Tuning a nanobody against a Rhizobium ArsR/SmtB transcription factor

The target is an ArsR/SmtB family transcription factor from Rhizobium, and the sequence used may cover just one domain.

Target: MDDLGRTSIQNAREITHLLKMIAHPTRVLILLLLVDEAKTVSDIQQSVGVPQAMVSQHLAQLRTANVLARRKVGRSAYYEVADPRIKPLLRLLQFPSSKRDA

Starting nanobody: EVQLVESGGGLVQAGGSLRLSCAASGRTDGILWMGWFRQAPGKERTFVARIITFVGQIYYADSVKGRFTISRDNAKNTVYLQMNSLKPEDTAIYYCAALVLGGGLVTKKYWGQGTQVTVSS

Predicted complex (target, then binder):
Amino acid sequence: MDDLGRTSIQNAREITHLLKMIAHPTRVLILLLLVDEAKTVSDIQQSVGVPQAMVSQHLAQLRTANVLARRKVGRSAYYEVADPRIKPLLRLLQFPSSKRDA
Amino acid sequence: EVQLVESGGGLVQAGGSLRLSCAASGRTDGILWMGWFRQAPGKERTFVARIITFVGQIYYADSVKGRFTISRDNAKNTVYLQMNSLKPEDTAIYYCAALVLGGGLVTKKYWGQGTQVTVSS
Repeated sequence: MDDLGRTSIQNAREITHLLKMIAHPTRVLILLLLVDEAKTVSDIQQSVGVPQAMVSQHLAQLRTANVLARRKVGRSAYYEVADPRIKPLLRLLQFPSSKRDA
Repeated sequence: EVQLVESGGGLVQAGGSLRLSCAASGRTDGILWMGWFRQAPGKERTFVARIITFVGQIYYADSVKGRFTISRDNAKNTVYLQMNSLKPEDTAIYYCAALVLGGGLVTKKYWGQGTQVTVSS
């Protein structure tokens, strides 16, 4: 297998890992909320509308996977999108063929 | 620019039922979730129920689980809250809310005007 074949297989593994990490509706909502602006856990919770423990668990898992980064500013902790593939991916998926029908 | 209009509030005896409706209009193609919050007198607005539109996943606050049911009519961009076995502590202004994804992946939350639910003992 040449170097192009190995690179393509490695890219497929990375894509699979990313997709597995974000394949949850609450995580998709979290990513959409964070794509343009860092937010605190409280802000995310209020916008997602589920118990804080559930939000915190998703945020911790996404941070461990390097999809999100956590940064502390004073006494507040902010989350933001760290993986540069997230915004282009969400943009591609936001407007499938249904936008043409409007 | 999404407008949310609630209806169905009123006065009901404890143990009774009410059904709230919320119709969304305007640019509704970007609605990510619709749901209900409530605000009791002197208290903060709190989550009741929501439905994530693109997968139909539903979440309830523990205090209403088993008594309230949220549903959605996708064709009309309308959500309903069926409230059964009502208790005096359910007395509140009920607000419809929606999270909407706009152009450039900008999200915005919209609120309805609220509808009063009063449960008498």

The site includes a largely hydrophobic helix running from the target's Pro25 to Val35, a helix end and loop from Gln45 to Pro51, and a later helix bearing Lys87, Leu90, Arg91 and Gln94. Numbering is sequential along each chain and follows no antibody scheme. Every structure and effect described here is computed by a prediction model, and none is measured. Each step is built on, and compared with, the working design, meaning the best one so far.

1. Changing phenylalanine 54 to leucine in CDR2 is predicted to weaken binding. The ring lies against the target's Pro25 and Leu29, and with leucine the model cannot place the nanobody with confidence. Leucine is also hydrophobic, so ring size or shape probably matters here. Phe54 stays.

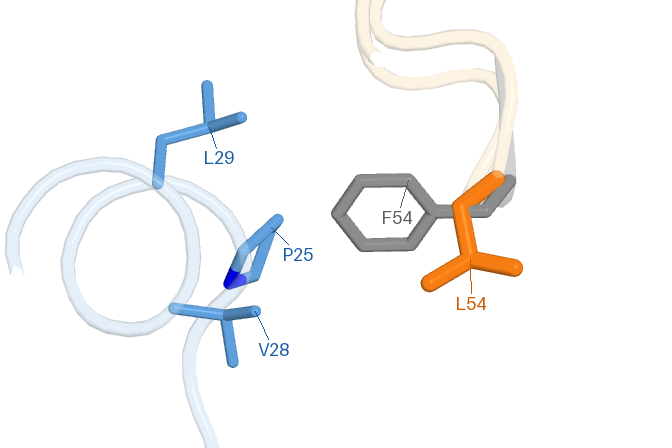
Phenylalanine 54 to leucine, overlaid on the working design's pose near target Pro25, Val28 and Leu29, with the old side chain gray, the new one orange and target residues blue. Here and below, any dashes link polar atoms that lie close in one sampled model; some don't hold up in repeat predictions, and the text doesn't count them.

2. Phenylalanine 54 to methionine and glutamine 57 to tryptophan in CDR2, with leucine 105 to histidine in CDR3, together rank worse. In the working design Gln57 only grazes the target, while Leu105 nestles among target Val35, Lys87, Leu90, Arg91 and Gln94. Two hydrophobic contact points are altered at once and no reliable pose results, so the blame cannot be divided. All three are dropped.

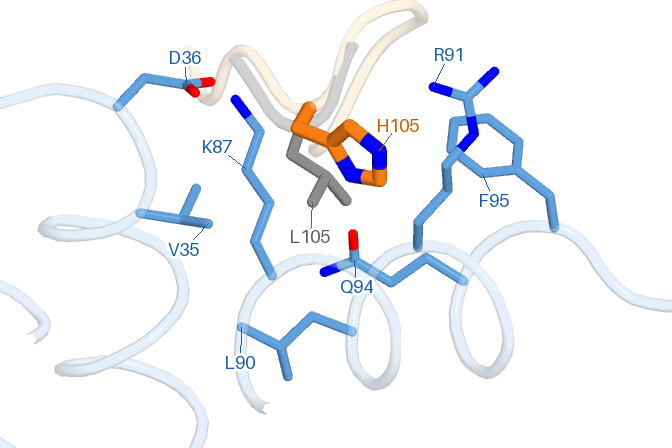
Leucine 105 to histidine, with target Val35, Lys87, Leu90, Arg91 and Gln94.

3. With leucine 32 to tryptophan in CDR1, predicted affinity is lower. The nanobody's leucine meets Leu29 and Leu32 of the target, and the variant has no dependable pose. An indole may be too bulky for that spot, and the leucine is kept.

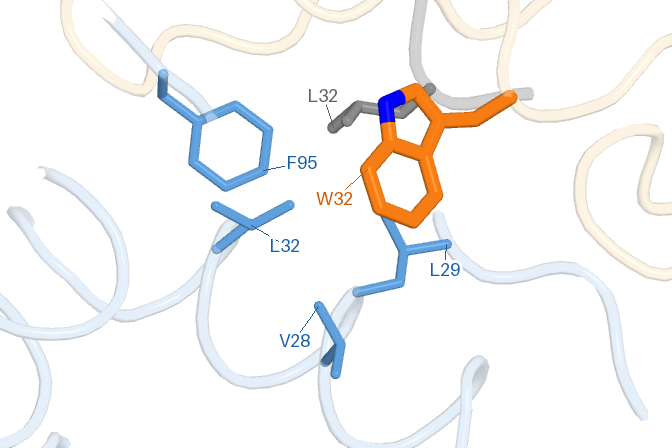
Leucine 32 to tryptophan, with target Val28, Leu29, Leu32 and Phe95.

4. Tryptophan 33 to glutamine in CDR1, paired with valine 106 to arginine in CDR3, ranks better. Trp33 rests on target Leu29 and Ser47 and hydrogen bonds to the Ser47 backbone. Gln33 keeps that bond and adds one to the backbone of Val48, a plausible advantage of a flexible amide at a helix end. The nanobody's Arg50 meanwhile switches its hydrogen bond from Val48 to target Thr26. Residue 106 only brushes target Asp36 in either form, though the pairing leaves its share unknown. Both changes enter the working design.

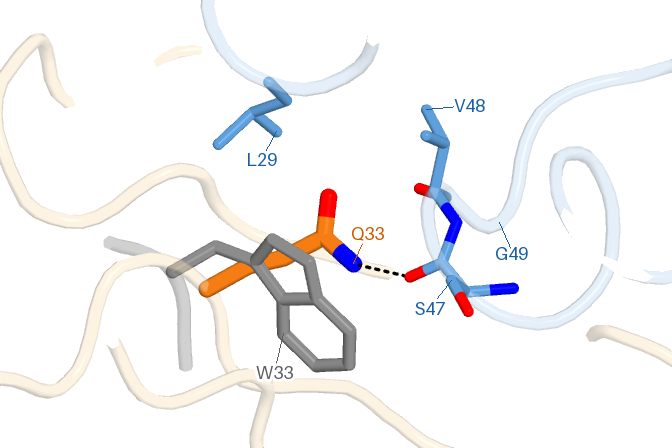
Tryptophan 33 to glutamine, with target Leu29, Ser47, Val48 and Gly49.

5. Leucine 105 to glutamine in CDR3 is predicted to weaken binding greatly. Leu105 sits against target Val35, Leu90, Arg91 and Gln94, and the variant yields no trustworthy pose. Glutamine is similar in size but polar, which suggests that this patch needs a hydrophobic partner. The change is discarded.

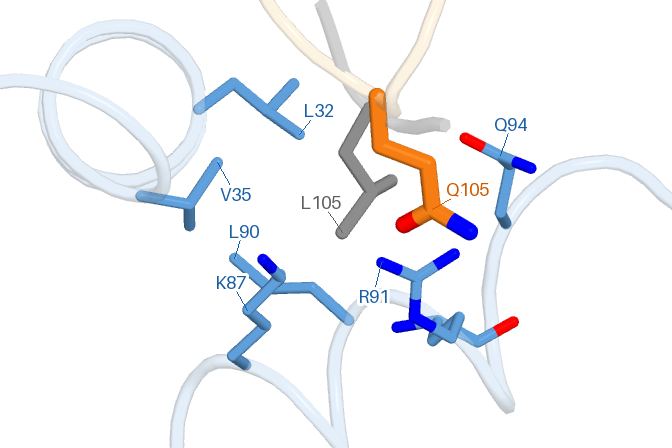
Leucine 105 to glutamine, overlaid on the working design's pose near target Val35, Leu90, Arg91 and Gln94.

6. Leucine 105 to alanine ranks far worse, again without a convincing pose. Alanine is nonpolar but presumably too short to reach target Val35 and Leu90. Taken with glutamine, it implies that the position needs both bulk and hydrophobic character, so Leu105 remains.

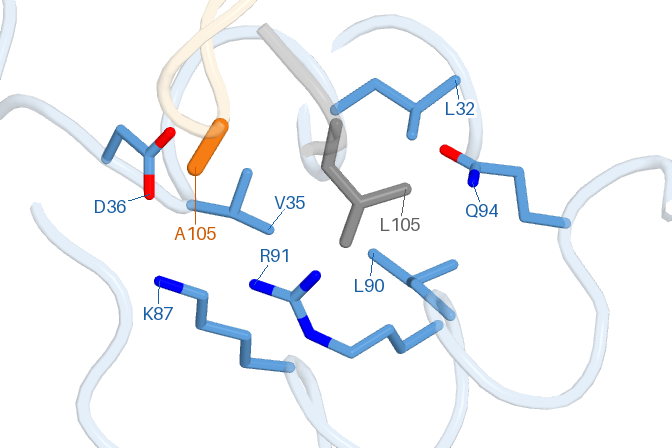
Leucine 105 to alanine, overlaid on the working design's pose near target Val35, Leu90, Arg91 and Gln94.

7. When isoleucine 52 to valine joins phenylalanine 54 to tryptophan in CDR2, predicted affinity is much lower. Ile52 covers target Pro25 and Leu29, with Phe54 also on Leu29, whereas the variant's placement is uncertain. Shrinking one side chain and enlarging its neighbour may spoil a close fit, though either change could be responsible. Neither is kept.

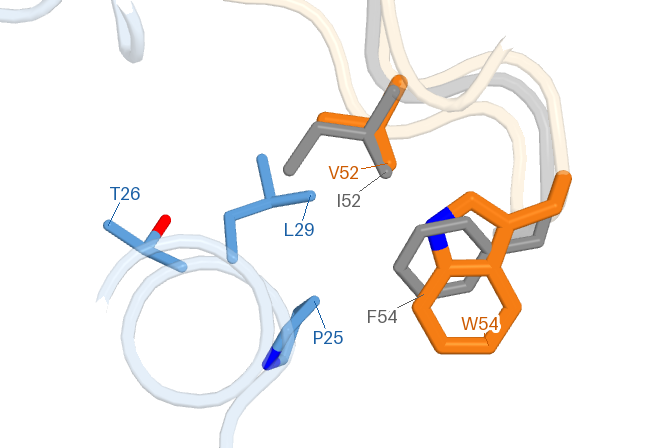
Isoleucine 52 to valine and phenylalanine 54 to tryptophan, overlaid on the working design's pose near target Pro25, Thr26 and Leu29.

8. Glutamine 57 to aspartate in CDR2 is predicted to strengthen binding. Gln57 merely skims target His24, Pro25 and Thr26. The shorter Asp57 settles against Pro25, and the nanobody's Leu32 regains a contact with target Leu32 that lapsed in step 4. A negative charge may suit the positive end of the helix dipole here, although no salt bridge appears. Asp57 is carried forward.

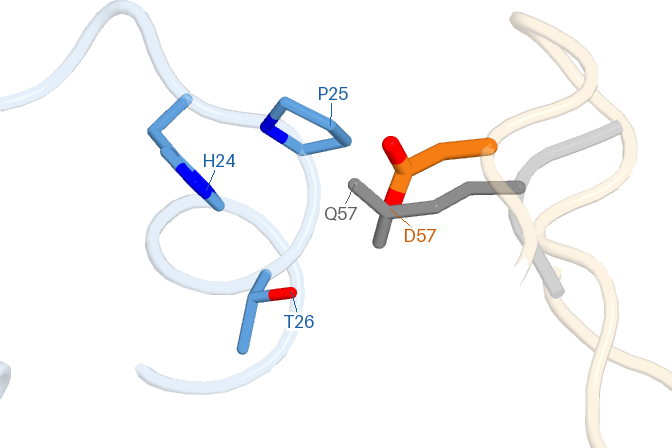
Glutamine 57 to aspartate, with target His24, Pro25 and Thr26.

9. The combination of isoleucine 52 to leucine in CDR2 and arginine 106 to tyrosine in CDR3 ranks far worse. Leu52 keeps target Pro25 but loses Leu29, and the nanobody's Gln33 and Phe54 come off Leu29 too. Tyr106 makes no lasting contact where arginine had only a marginal one. The uncovering of Leu29 points toward the altered branching at 52, without isolating it. The working design is unchanged.

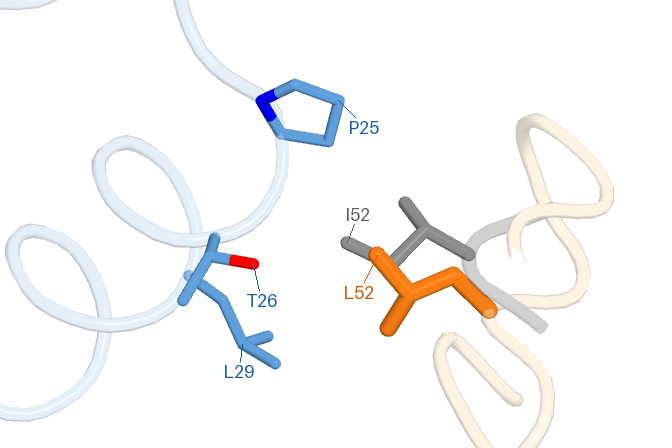
Isoleucine 52 to leucine, with target Pro25, Thr26 and Leu29.

10. Predicted affinity is much lower with glycine 102 to proline in CDR3. Glycine hardly reaches target Gln94, and proline has no stable contact. The nanobody's Leu105 trades Gln94 for Lys87, and its Leu32 leaves target Leu32. Proline restricts the backbone and removes its NH, so it may reshape the loop. It is not adopted.

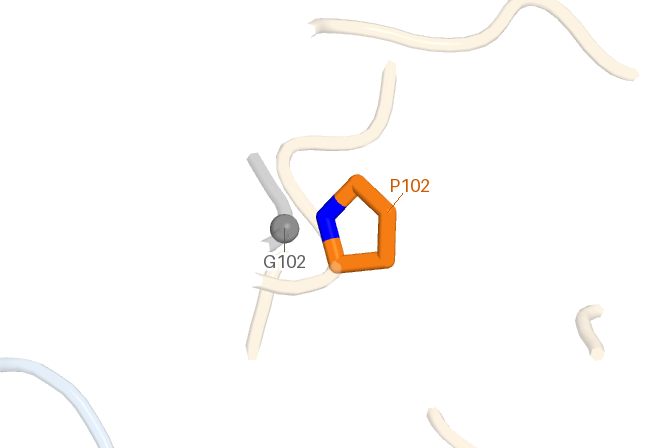
Glycine 102 to proline, with no target residue near enough to draw.

11. Arginine 50 to alanine in CDR2 ranks far better. The hydrogen bond to target Thr26 goes, and the small Ala50 lies against target Gly49. The nanobody's Gln33 moves its backbone bond from Ser47 to Gly49, and framework Phe37 gains contact with target Gln46. A likely reading is that the long, charged arginine was keeping this loop from seating well, at a cost greater than its hydrogen bond repaid. Ala50 joins the working design.

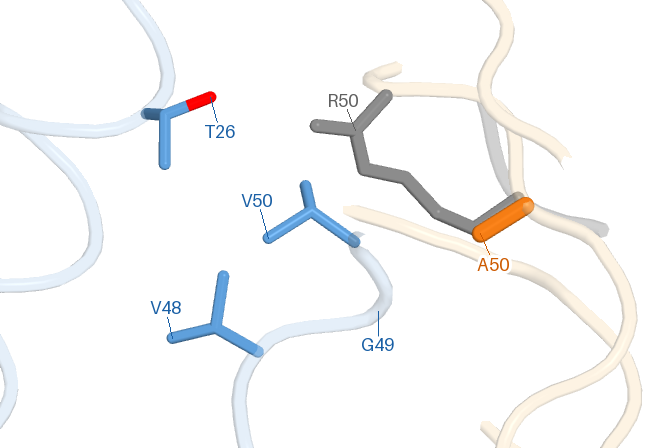
Arginine 50 to alanine, with target Thr26, Val48, Gly49 and Val50.

12. Tyrosine 59 to asparagine in CDR2, with glycine 102 to valine and lysine 109 to glutamine in CDR3, gives higher predicted affinity. Asn59 touches only target Val50, where tyrosine also reached Pro51 and Met54. Val102 has no persistent contact. Gln109 keeps lysine's bond to the target's Gln46 backbone but loses the one to Ser47. Elsewhere the nanobody's Gln33 bonds to the Ser47 backbone again, framework Arg45 bonds to Gln46, and Leu105 picks up target Lys87. These indirect gains may explain the result, but no single change can claim it. All three are kept.

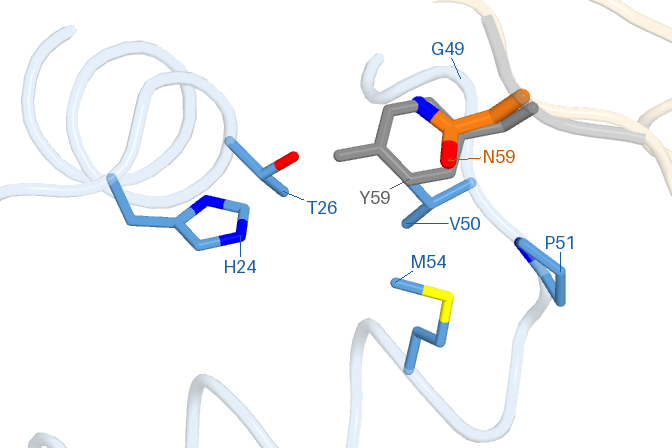
Tyrosine 59 to asparagine, with target Gly49, Val50, Pro51 and Met54.

13. Isoleucine 52 to threonine plus aspartate 57 to glutamate, both in CDR2, is predicted to weaken binding. Thr52 loses target Pro25 and scarcely meets Leu29. Glu57 does lie on Pro25, which Asp57 by now only grazes. Lost hydrophobic cover at 52 seems the likelier cause, and both changes are set aside.

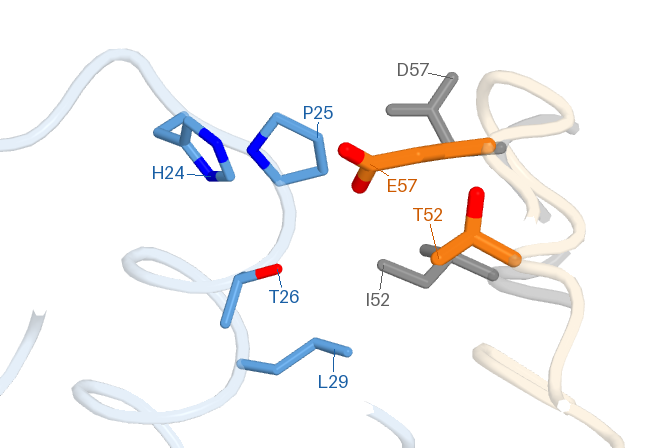
Isoleucine 52 to threonine and aspartate 57 to glutamate, with target His24, Pro25, Thr26 and Leu29.

14. Threonine 107 to aspartate in CDR3 ranks worse. Thr107 leans on target Leu32, whereas Asp107 shifts to Leu33, and the nanobody's Phe54 slips off target Pro25. A carboxylate is probably costly to desolvate beside these leucines. Threonine stays.

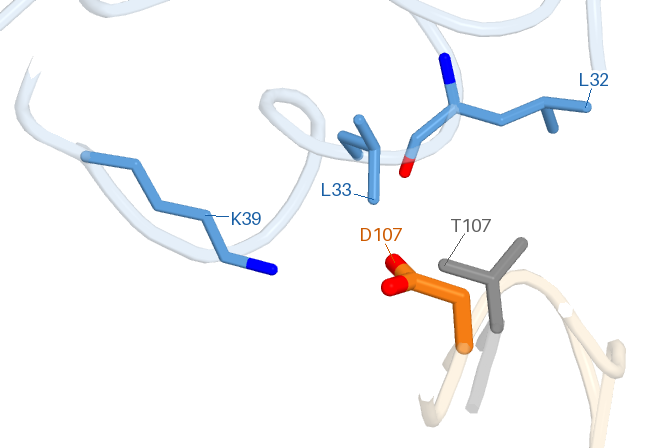
Threonine 107 to aspartate, with target Leu32, Leu33 and Lys39.

15. For threonine 107 to tyrosine, predicted affinity is lower. Yet the ring spans target Leu32 and Leu33 and hydrogen bonds to target Lys39, while the nanobody's Leu101 and Leu105 also gain contact with target Leu32. The contacts do not explain the loss, a reminder that more of them need not mean a better design. Thr107 is retained.

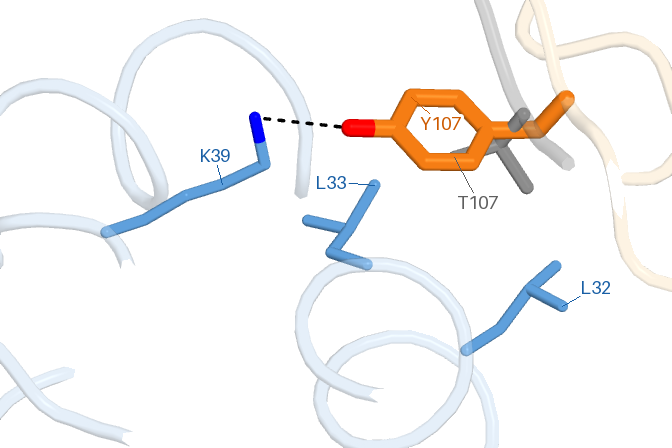
Threonine 107 to tyrosine, with target Leu32, Leu33 and Lys39.

16. Leucine 99 to isoleucine in CDR3 ranks about the same. Ile99 keeps target Leu29 and adds Leu33 and Ser47, but the nanobody's Phe54 loses both Pro25 and Leu29. The gains and losses may cancel, and the working design keeps Leu99.

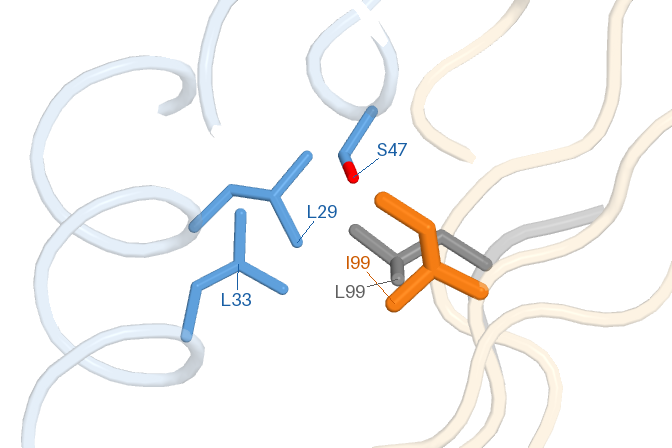
Leucine 99 to isoleucine, with target Leu29, Leu33 and Ser47.

17. Together, glutamine 33 to tyrosine in CDR1 and glutamine 109 to lysine in CDR3 are predicted to weaken binding. Tyr33 lies along target Ser47 to Gly49 and keeps the Ser47 backbone bond, but gives up the Gly49 bond and the Leu29 contact. Lys109 makes the same contacts as glutamine, while framework Arg45 loses its bond to target Gln46. The missing hydrogen bonds could account for the drop, and both glutamines stay.

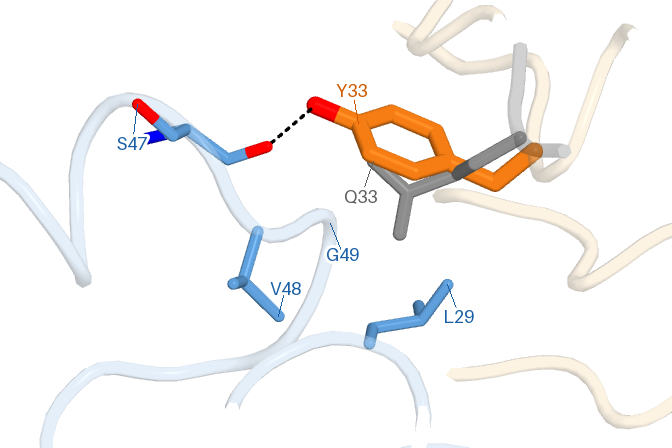
Glutamine 33 to tyrosine, with target Leu29, Ser47, Val48 and Gly49.

18. Glutamine 33 to tryptophan in CDR1, alongside glycine 104 to aspartate and glutamine 109 to methionine in CDR3, ranks worse. Trp33 packs broadly and bonds to the backbone of target Ser47 and Val48, but not Gly49. Asp104 forms a salt bridge with target Arg91. Met109, however, has no side-chain donor for the target's Gln46 backbone, and the nanobody's Arg45 loses its bond to Gln46 too. Those losses may outweigh the salt bridge, though the three effects cannot be separated. None is kept.

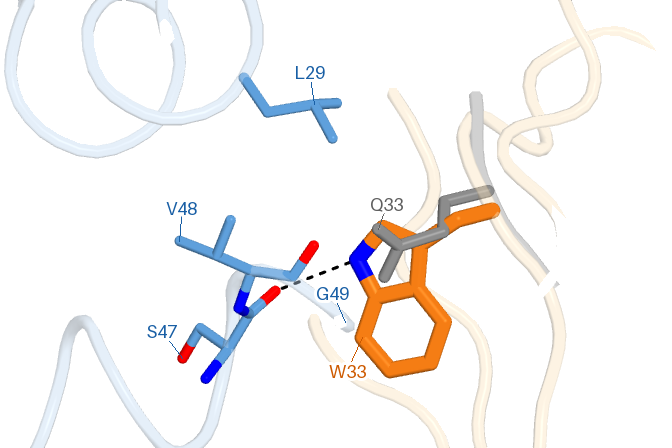
Glutamine 33 to tryptophan, with target Leu29, Ser47, Val48 and Gly49.

The best design overall is the one from step 12, carrying Gln33, Ala50, Asp57, Asn59, Val102, Arg106 and Gln109. It ranks far better than the start, and its interface is predicted with confidence.

Final nanobody: EVQLVESGGGLVQAGGSLRLSCAASGRTDGILQMGWFRQAPGKERTFVAAIITFVGDINYADSVKGRFTISRDNAKNTVYLQMNSLKPEDTAIYYCAALVLVGGLRTKQYWGQGTQVTVSS

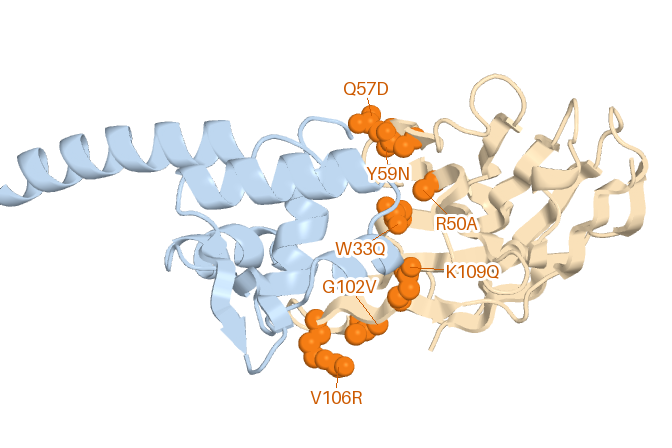
The whole final complex, with the target pale blue, the nanobody pale orange and side chains that differ from the start as orange spheres.

So what does this target want? On its hydrophobic surfaces, the predictions favor closely fitted nonpolar side chains. The nanobody's Ile52 and Phe54 cover target Pro25 and Leu29, its Leu32 and Leu99 help cover Leu29, and its Leu105 fills the patch around target Val35 and Leu90. Position 99 tolerates isoleucine, but every variant altering 32, 52, 54 or 105 ranks worse, although some carry other changes too.

Along the target's Gln46 to Gly49, the predictions favor a small residue at nanobody position 50, the largest gain from a single change, with hydrogen bond donors around it. Gln33 and Gln109 fill that role alongside framework Arg45, though neither glutamine is tested alone. Aspartate is preferred to glutamine at 57, and threonine suits 107 beside target Leu32. The predictions argue against arginine at 50, tryptophan at 32, proline at 102, a polar or tiny side chain at 105, and aspartate or tyrosine at 107.